The target is a winged helix-turn-helix transcriptional regulator from Blautia, a member of a large family of DNA-binding proteins; the chain shown may be one domain of it. The binder is a nanobody, a single antibody domain that reaches its target mainly through three loops, CDR1, CDR2 and CDR3. No one has measured binding here: the structures and the outcomes alike are computed predictions.

The site poses a mixed chemical problem. Its centre offers greasy and aromatic side chains on neighbouring strands, but acidic residues sit among them and along one edge, with histidines, an arginine and a glycine-containing loop nearby. A binder has to cover the greasy part while giving the charged and polar groups suitable partners.

Target sequence: MSNRKTEVVCPLIFANRIIGGKWKMRILWHIIHGENRFGILKKCIPEISEKVLYTNLRELEEEGILHKEVVKEQKPAIVFYHLNEEYMEIKEILCAICKLAKRHADKNGEPIQEDTYQKVRYCTEGPDCV
Starting nanobody: QVKLEESGGGLVQAGGSLRLSCAASERPASLVSMAWFRQAPGAEREFVAVIFWNVPSAYYADSVKGRFTISRDNAKVTVYLQMNNLKREDTAVYFCAVFALRRSGGSYDYDTYWGQGTQVTVSS

In silico complex, binder last:
Amino acid sequence: MSNRKTEVVCPLIFANRIIGGKWKMRILWHIIHGENRFGILKKCIPEISEKVLYTNLRELEEEGILHKEVVKEQKPAIVFYHLNEEYMEIKEILCAICKLAKRHADKNGEPIQEDTYQKVRYCTEGPDCV
Amino acid sequence: QVKLEESGGGLVQAGGSLRLSCAASERPASLVSMAWFRQAPGAEREFVAVIFWNVPSAYYADSVKGRFTISRDNAKVTVYLQMNNLKREDTAVYFCAVFALRRSGGSYDYDTYWGQGTQVTVSS
């Protein structure tokens, strides 16, 4: 039985590949703010397992959302993750989502955790966006 | 092609400071980062610091953290390395590098452009 690509009926199905699931929006948020190494991402999102972080980064790379810069002149090689140019509007999209989510949490009296991630204070959702 | 011109090297006493500059002759199409590397006589070239062009961050080798600061001037396509509290171990030729994204055949790779280097010598 063969699988063939079919035309996507609703483009929001593709949106899930970019920003869907539990982790991708948080990973992308940190990358676009300069926390773009595996080790730093793990510190920014301490509840993600290393295996899950690796899997999400690989998926984002396979979808063409991210690419890797590999500094081979250092041993071990240093890897930096970058948002591809055609997806730079993700910053504005995530900012809008973050503002909406903050209003929702405030309406429901839900606390937003800031001090849990003291090493990287901008790891909290809802920074001011310009 | 992109040409890189380093300047600012020289002789300095241990504990002193130098500021290196590296200017690109033109901005490469898909500029990702600019970096500094160094090479002491008889040693392999080693990473010092990198600054990313599209995000406000930098990354440093452990040996220079807290002593060196990389910065950039986007309009001049220029990167700087402020080197403080210099040690004899910092003696090397310092090279500027530019990493530009090259996409070919559905894979990602980088064109790397190197400067000629500028000598930094730290005396005791």

Residues are numbered sequentially along each chain, not by an antibody scheme. On the target, Val71, Ile78 and Phe80 form the greasy centre, with His67, Glu69 and His82 on the same strands. Glu73, Glu85 and Glu86 lie in loops, as do Gly34, Asn36 and Arg37. In the starting model, the binder's CDR2 covers Phe80 with Val50, Phe52 and Tyr59, Ser33 in CDR1 hydrogen-bonds to Glu69, and CDR3 reaches towards His67 and the acidic edge. Each design below changes the current lead, which at first is this starting nanobody.

The first design carries F99H. Phe99 sits in CDR3, where it only grazes the target's Glu69 and Val71. With histidine there, predicted binding is improved, and this design becomes the current lead. His99 now hydrogen-bonds to Glu69 and lies against it. A likely reason is polarity: histidine can hydrogen-bond to a carboxylate, and phenylalanine's side chain cannot.

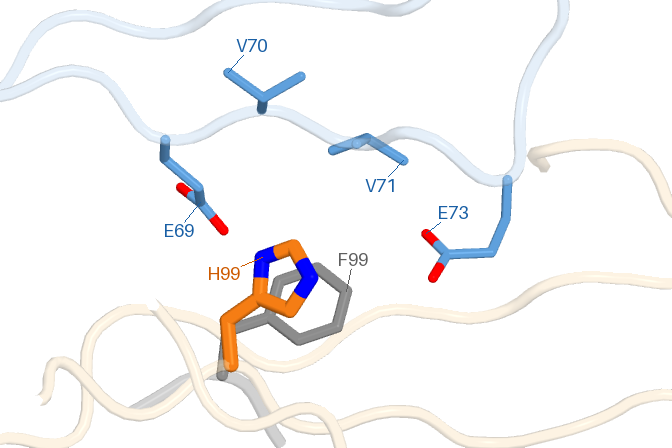
F99H beside target residues Glu69, Val70, Val71 and Glu73, with the old side chain in gray, the new one in orange and the target in blue. In every panel, a dashed line is a polar contact in that particular model; the text follows the consensus of the predictions, so the two can differ.

The second design adds D111Y, also in CDR3. Asp111 has no lasting contact with the target, although Glu69 is in the neighbourhood. Predicted binding is improved again, and the substitution is carried forward. Tyr111 hydrogen-bonds to Glu69 and rests against Glu69 and Val71. Other contacts rearrange: the binder's Arg45 gains a salt bridge with Glu73 and Ser30 a hydrogen bond to Glu85, while His99 gives up its bond to Glu69 and Arg103 its salt bridge with Glu86. Replacing a negative side chain near an acidic residue with an aromatic one that can also hydrogen-bond plausibly accounts for the gain.

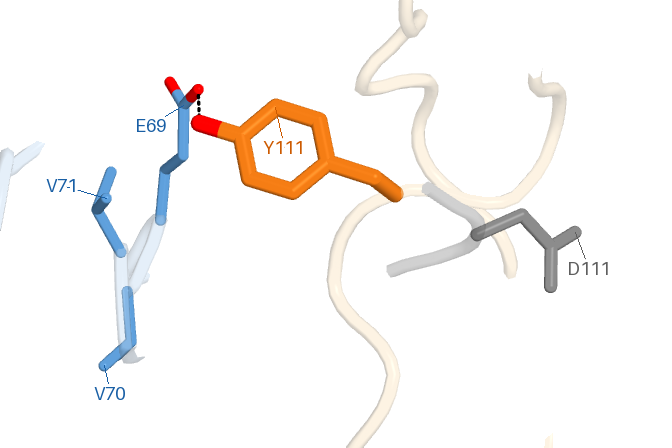
D111Y beside target residues Glu69, Val70 and Val71.

Next comes Y108V, at a CDR3 position whose tyrosine, in the current lead, makes only marginal contact with the target's Lys72. Predicted binding is unchanged, so the lead stays as it is. Val108 makes the same marginal contact. A side chain that contributes so little can probably be trimmed at little cost.

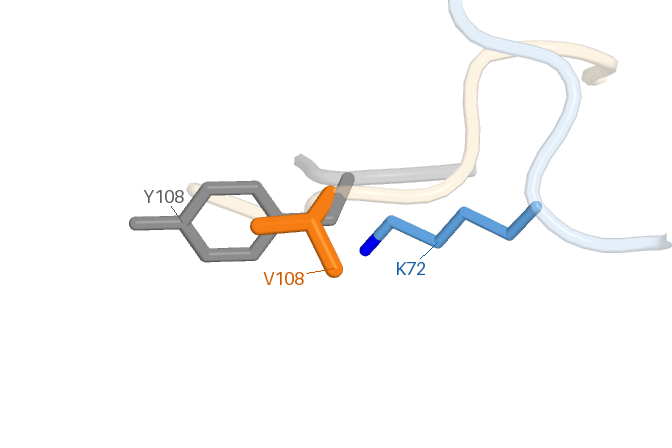
Y108V beside target residue Lys72.

The following design pairs two substitutions, S33G in CDR1 and S57E in CDR2. Ser33 hydrogen-bonds to Glu69; Ser57 just brushes Gly34. Predicted binding is greatly reduced, and the lead is kept. The model no longer places the binder reliably, so no new contacts can be read. Glycine has no side chain with which to replace the serine's hydrogen bond, which may be part of the trouble, but the pair cannot show how much each substitution contributes.

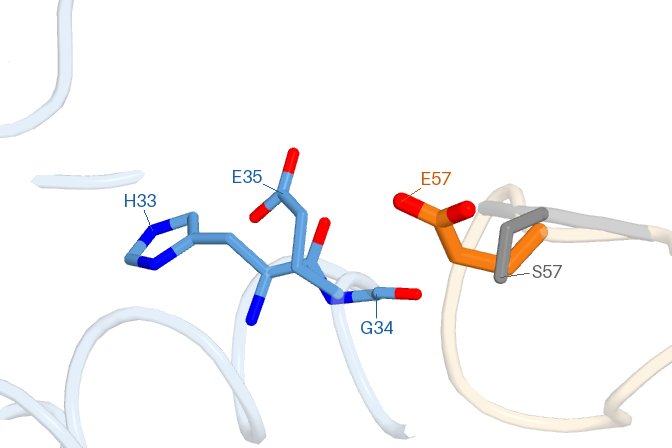
S57E, laid onto the earlier design's pose, near target residues His33, Gly34 and Glu35.

Y110F removes a single hydroxyl group from CDR3. In the lead, Tyr110 lies against the target's Lys68 and Val70. Predicted binding is reduced, and the substitution is dropped. Phe110 shifts its contact to Glu69, while the binder's Phe47 picks up Glu73. Since the hydroxyl is the only group removed, its polarity probably matters, though the lead's contacts show no lasting hydrogen bond from it.

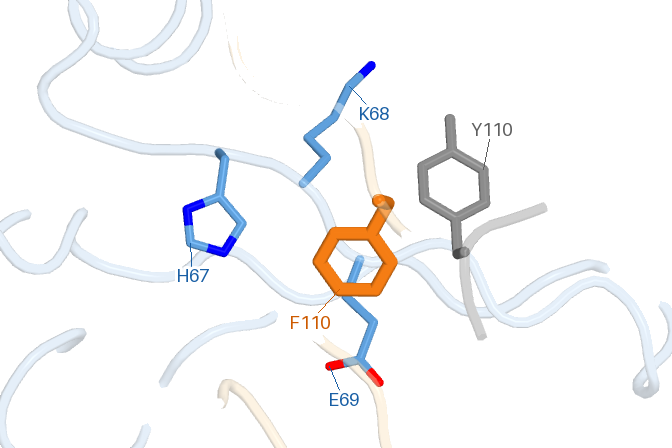
Y110F, with the old binder laid onto the new pose, beside target residues His67, Lys68 and Glu69.

V32I lengthens a greasy CDR1 side chain that rests on the target's His82. Predicted binding is unchanged, and the lead stands. Ile32 keeps His82 and adds His67, but elsewhere Phe52 loses its contact with Asn36 and Tyr111 its hydrogen bond to Glu69. The small gain in greasy surface may simply be offset by such losses.

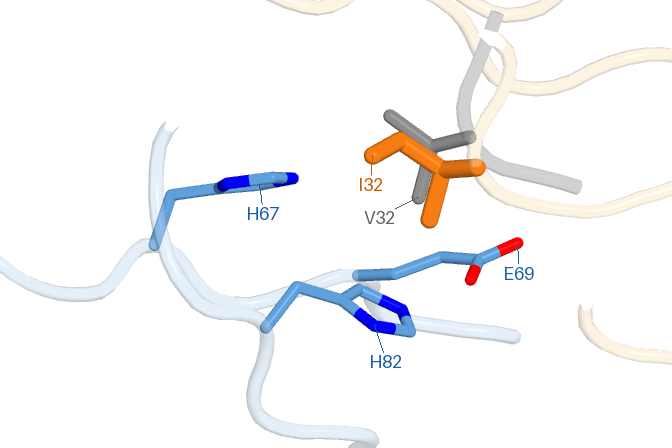
V32I beside target residues His67, Glu69 and His82.

Another pair follows: S33R in CDR1 and Y111N in CDR3. Both original residues hydrogen-bond to Glu69, and Tyr111 also lies against Val71. Predicted binding is reduced, so neither substitution is kept. Arg33 does form a salt bridge with Glu69, as opposite charges would suggest, but Asn111 has no lasting contact. One reading is that the new charge pair does not make up for the lost tyrosine; with both changed at once, that remains a guess.

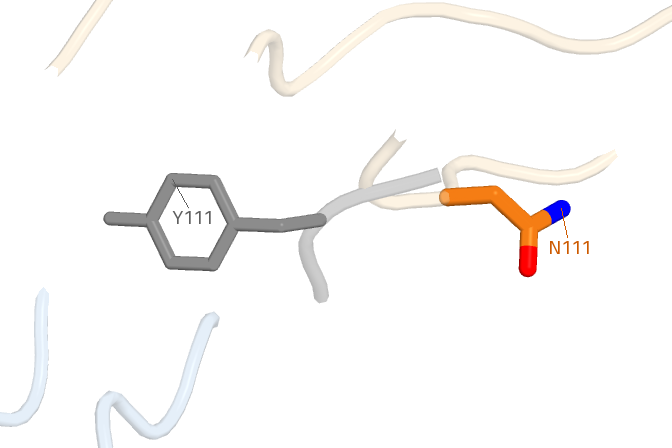
Y111N, with the old binder laid onto the new pose and no target residue close enough to be drawn.

F52I turns to the middle of CDR2. Phe52 rests on Asn36, Phe80 and His82 of the target, bridging a loop and two strand residues. Predicted binding is greatly reduced, and the lead remains. No dependable placement emerges from the model, so Ile52 has no contacts to compare. Isoleucine is greasy too, which suggests that the flat aromatic ring is what this spot needs.

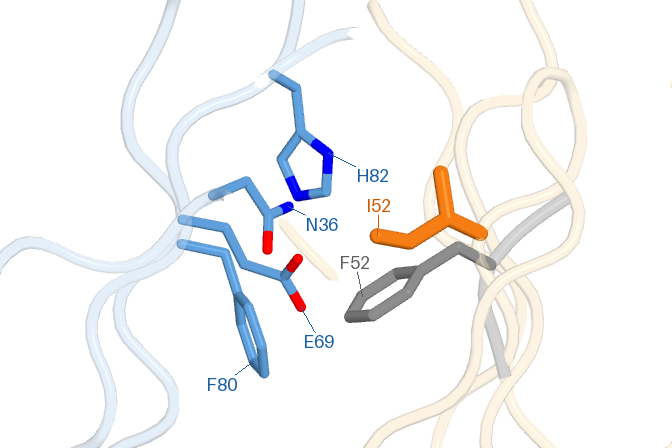
F52I beside target residues Asn36, Glu69, Phe80 and His82.

Y59W swaps one aromatic CDR2 side chain for a larger one. Tyr59 lies across the target's Arg37, Ile78 and Phe80. The modelled interface deteriorates, and the tyrosine is retained. Trp59 still touches all three residues, while Phe52 loses Asn36. The contacts explain the drop only in part; the extra bulk of tryptophan may disturb its neighbours.

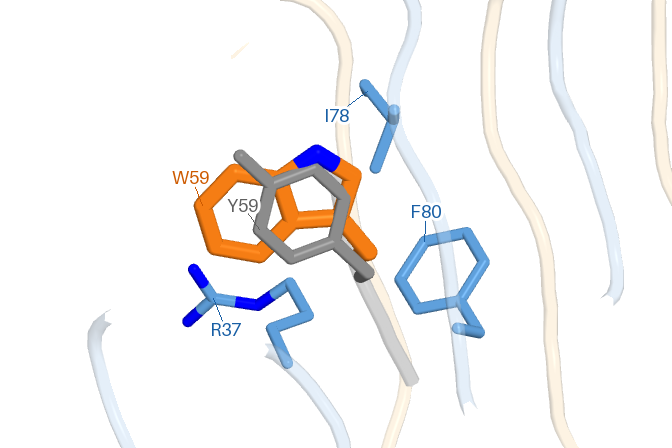
Y59W beside target residues Arg37, Ile78 and Phe80.

F52Y returns to the ring that sits on Asn36, Phe80 and His82, this time keeping it aromatic and adding one hydroxyl. Predicted binding is greatly reduced, and the lead does not change. Once more the binder cannot be placed with confidence. The added polar group is the only chemical difference, so it is presumably poorly accommodated here.

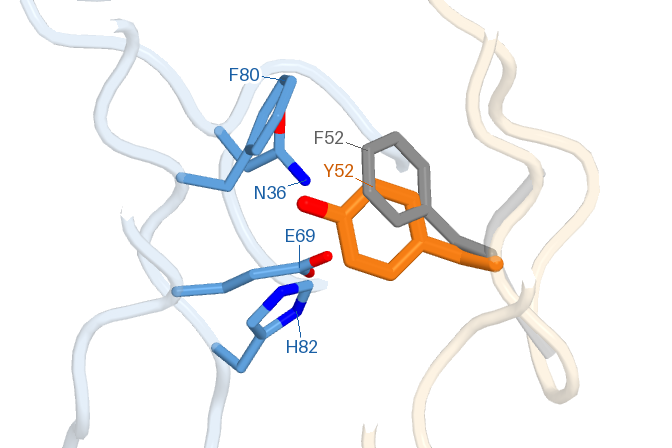
F52Y, laid onto the earlier design's pose, beside target residues Asn36, Glu69, Phe80 and His82.

The next design combines Y59I in CDR2 with H99D in CDR3. Tyr59 covers Arg37, Ile78 and Phe80, while His99 now hydrogen-bonds to the target's His67 and lies against Glu69. Predicted binding falls sharply, and both substitutions are set aside. The model gives no trustworthy pose. Aspartate would bring a negative charge close to Glu69, an unfavourable pairing, but the loss of the tyrosine ring could matter as much.

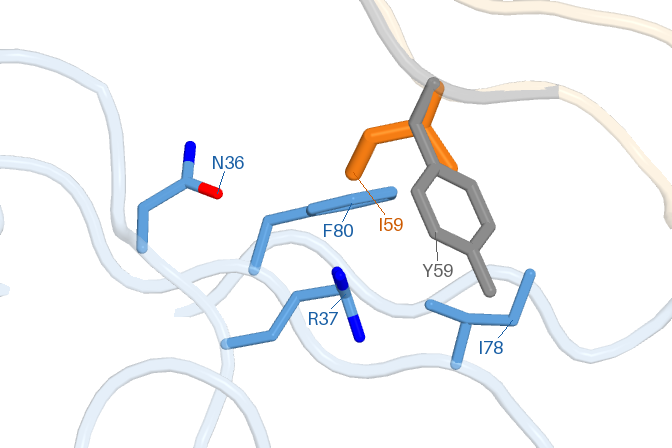
Y59I, laid onto the earlier design's pose, beside target residues Asn36, Arg37, Ile78 and Phe80.

Y111W tests a bigger aromatic at the CDR3 position where Tyr111 hydrogen-bonds to Glu69 and lies against Glu69 and Val71. Predicted binding is reduced, leaving the lead in place. Trp111 makes no lasting contact with the target, though Ser57 gains a hydrogen bond to the backbone of Gly34. Tryptophan is bulkier and lacks tyrosine's hydroxyl, and either difference could explain the lost contacts.

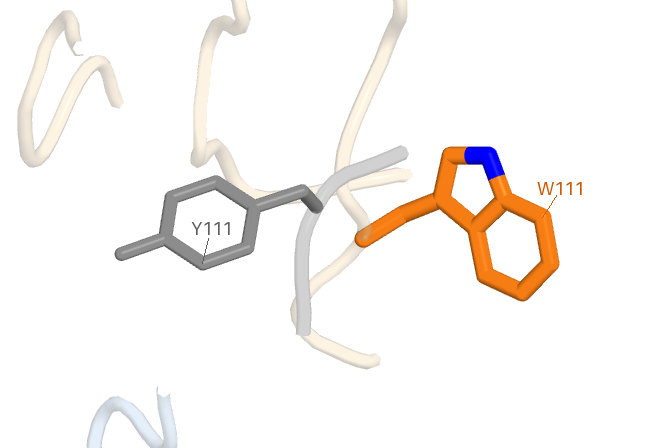
Y111W, with the old binder laid onto the new pose and no target residue close enough to be drawn.

F52E puts a charged side chain where Phe52 meets Asn36, Phe80 and His82. Predicted binding is greatly reduced, and phenylalanine stays. The pose is again too uncertain to read. A negative charge is a poor substitute for a greasy ring against Phe80, which is the likely cause.

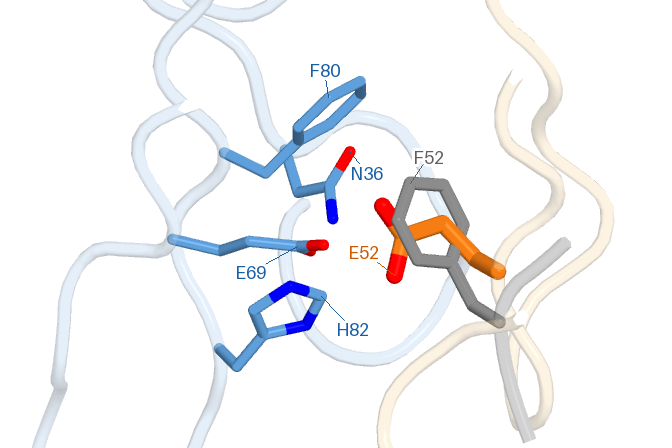
F52E beside target residues Asn36, Glu69, Phe80 and His82.

Two neighbouring CDR2 positions change together in S57Y and Y59A. The first enlarges a serine that only skims Gly34; the second cuts back the tyrosine that covers Arg37, Ile78 and Phe80. The modelled interface deteriorates badly, and the lead is untouched. No reliable contacts can be reported. Alanine is too small to cover what Tyr59 covers, a probable contributor, although the effect of the new tyrosine cannot be separated from it.

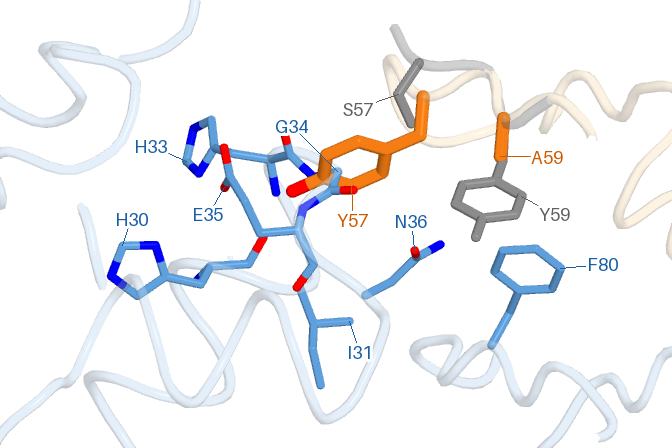
Y59A and S57Y, laid onto the earlier design's pose, near target residues including Ile31, His33, Gly34, Asn36 and Phe80.

S57T makes a gentler change at the same serine, adding one methyl group beside Gly34. Predicted binding is unchanged, and the serine stays in the lead. Thr57 rests more firmly against Gly34, but that small extra contact apparently adds little.

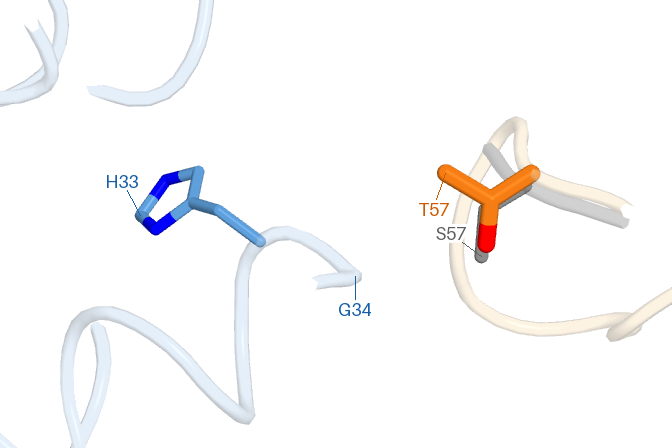
S57T beside target residues His33 and Gly34.

Y59D and H99K come next as a pair. Tyr59 contacts Arg37, Ile78 and Phe80, and His99 hydrogen-bonds to His67 while touching Glu69. Predicted binding is greatly reduced, so the lead is retained. The model offers no confident arrangement. Aspartate could in principle attract Arg37, but it cannot cover the greasy Ile78 and Phe80 as a ring does, a plausible weakness; what the lysine contributes stays unknown.

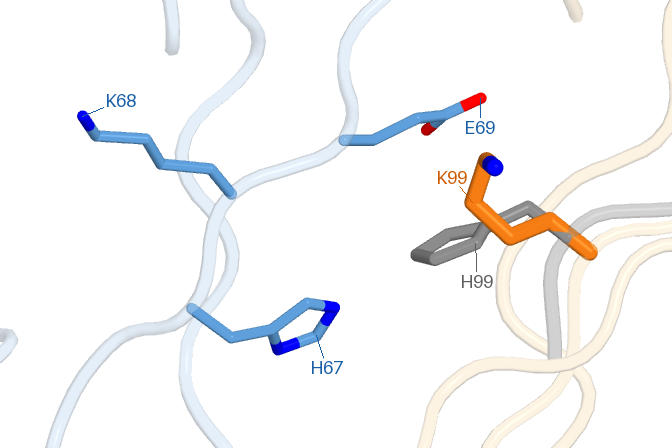
H99K, laid onto the earlier design's pose, beside target residues His67, Lys68 and Glu69.

V50Y places a large aromatic in CDR2 where a small valine sits on Phe80. Predicted binding is greatly reduced, and the valine is kept. On paper the new residue looks busy: Tyr50 hydrogen-bonds to Glu69 and touches Glu69, Val71 and Phe80. Yet Tyr111 loses its contacts with Glu69, and Tyr110 loses Val70. The larger side chain probably crowds the CDR3 residues, though the contacts alone do not account for so large a drop.

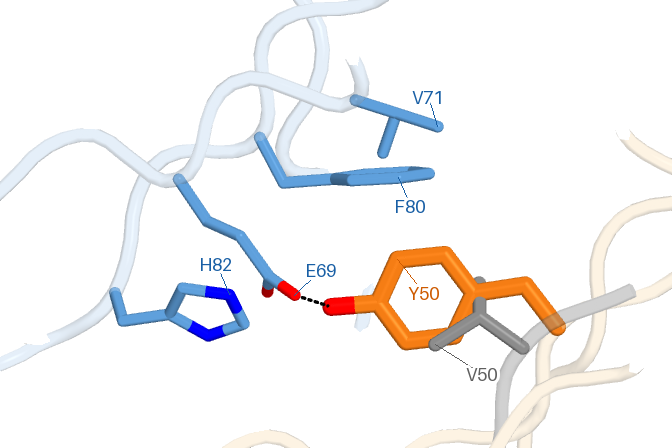
V50Y beside target residues Glu69, Val71, Phe80 and His82.

The next design joins V50I in CDR2 to L101P in CDR3. Val50 rests on Phe80, and Leu101 makes slight contact with His67, Asn84 and Glu85. Predicted binding is improved, and both substitutions enter the lead. Ile50 stays on Phe80, and Pro101 settles against Glu85. Tyr108 now touches Glu85 and makes a hydrogen bond through its own backbone to Glu86, while Tyr111 gives up its contacts with Glu69. Proline's restricted backbone may help hold CDR3 along the acidic edge, but the pair does not reveal which substitution matters more.

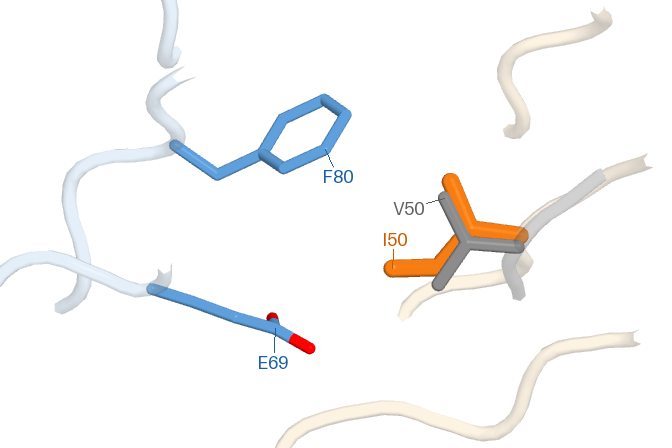
V50I beside target residues Glu69 and Phe80.

This design is the overall best. It differs from the starting nanobody by V50I, F99H, L101P and D111Y, and its predicted binding is greatly improved over that start.

Final nanobody: QVKLEESGGGLVQAGGSLRLSCAASERPASLVSMAWFRQAPGAEREFVAIIFWNVPSAYYADSVKGRFTISRDNAKVTVYLQMNNLKREDTAVYFCAVHAPRRSGGSYDYYTYWGQGTQVTVSS

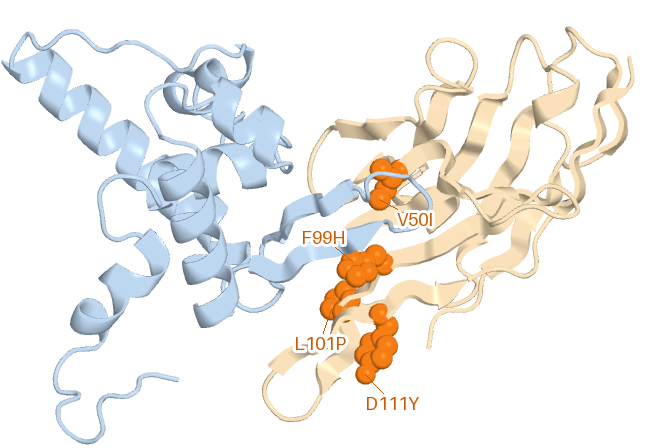
The whole final complex, with the target in pale blue, the binder in pale orange and the side chains that differ from the start as orange spheres.

What, then, does this target want from a binder? The predictions favor an aromatic and greasy core in CDR2, set on Phe80. Position 52 is the strictest: phenylalanine is favored, and isoleucine, tyrosine and glutamate each fail badly on their own. Position 59 favors tyrosine over Arg37, Ile78 and Phe80; tryptophan alone is worse, and the smaller or charged replacements appear only in pairs that do poorly. Position 50 favors a compact greasy side chain, valine or isoleucine, and not tyrosine.

Around that core, the predictions favor polar partners for the acidic residues. Ser33 keeps its hydrogen bond to Glu69 in the final model, though its replacements were only tested alongside other changes. Histidine at 99 is favored over phenylalanine, and tyrosine at 110 over phenylalanine. Tyrosine at 111 is favored over aspartate and tryptophan, yet it no longer touches Glu69 in the final model, so that contact cannot be the whole story. Arg45 supplies a positive charge for Glu73, and proline at 101, judged only together with V50I, goes with closer contact at Glu85 and Glu86.

Some positions are more forgiving: isoleucine at 32 and threonine at 57 change little, as did valine at 108 before CDR3 shifted. The main things to avoid are polar or charged groups in place of Phe52, oversized side chains at 50, 59 and 111, and, more tentatively, negative charges facing the target's own acidic residues.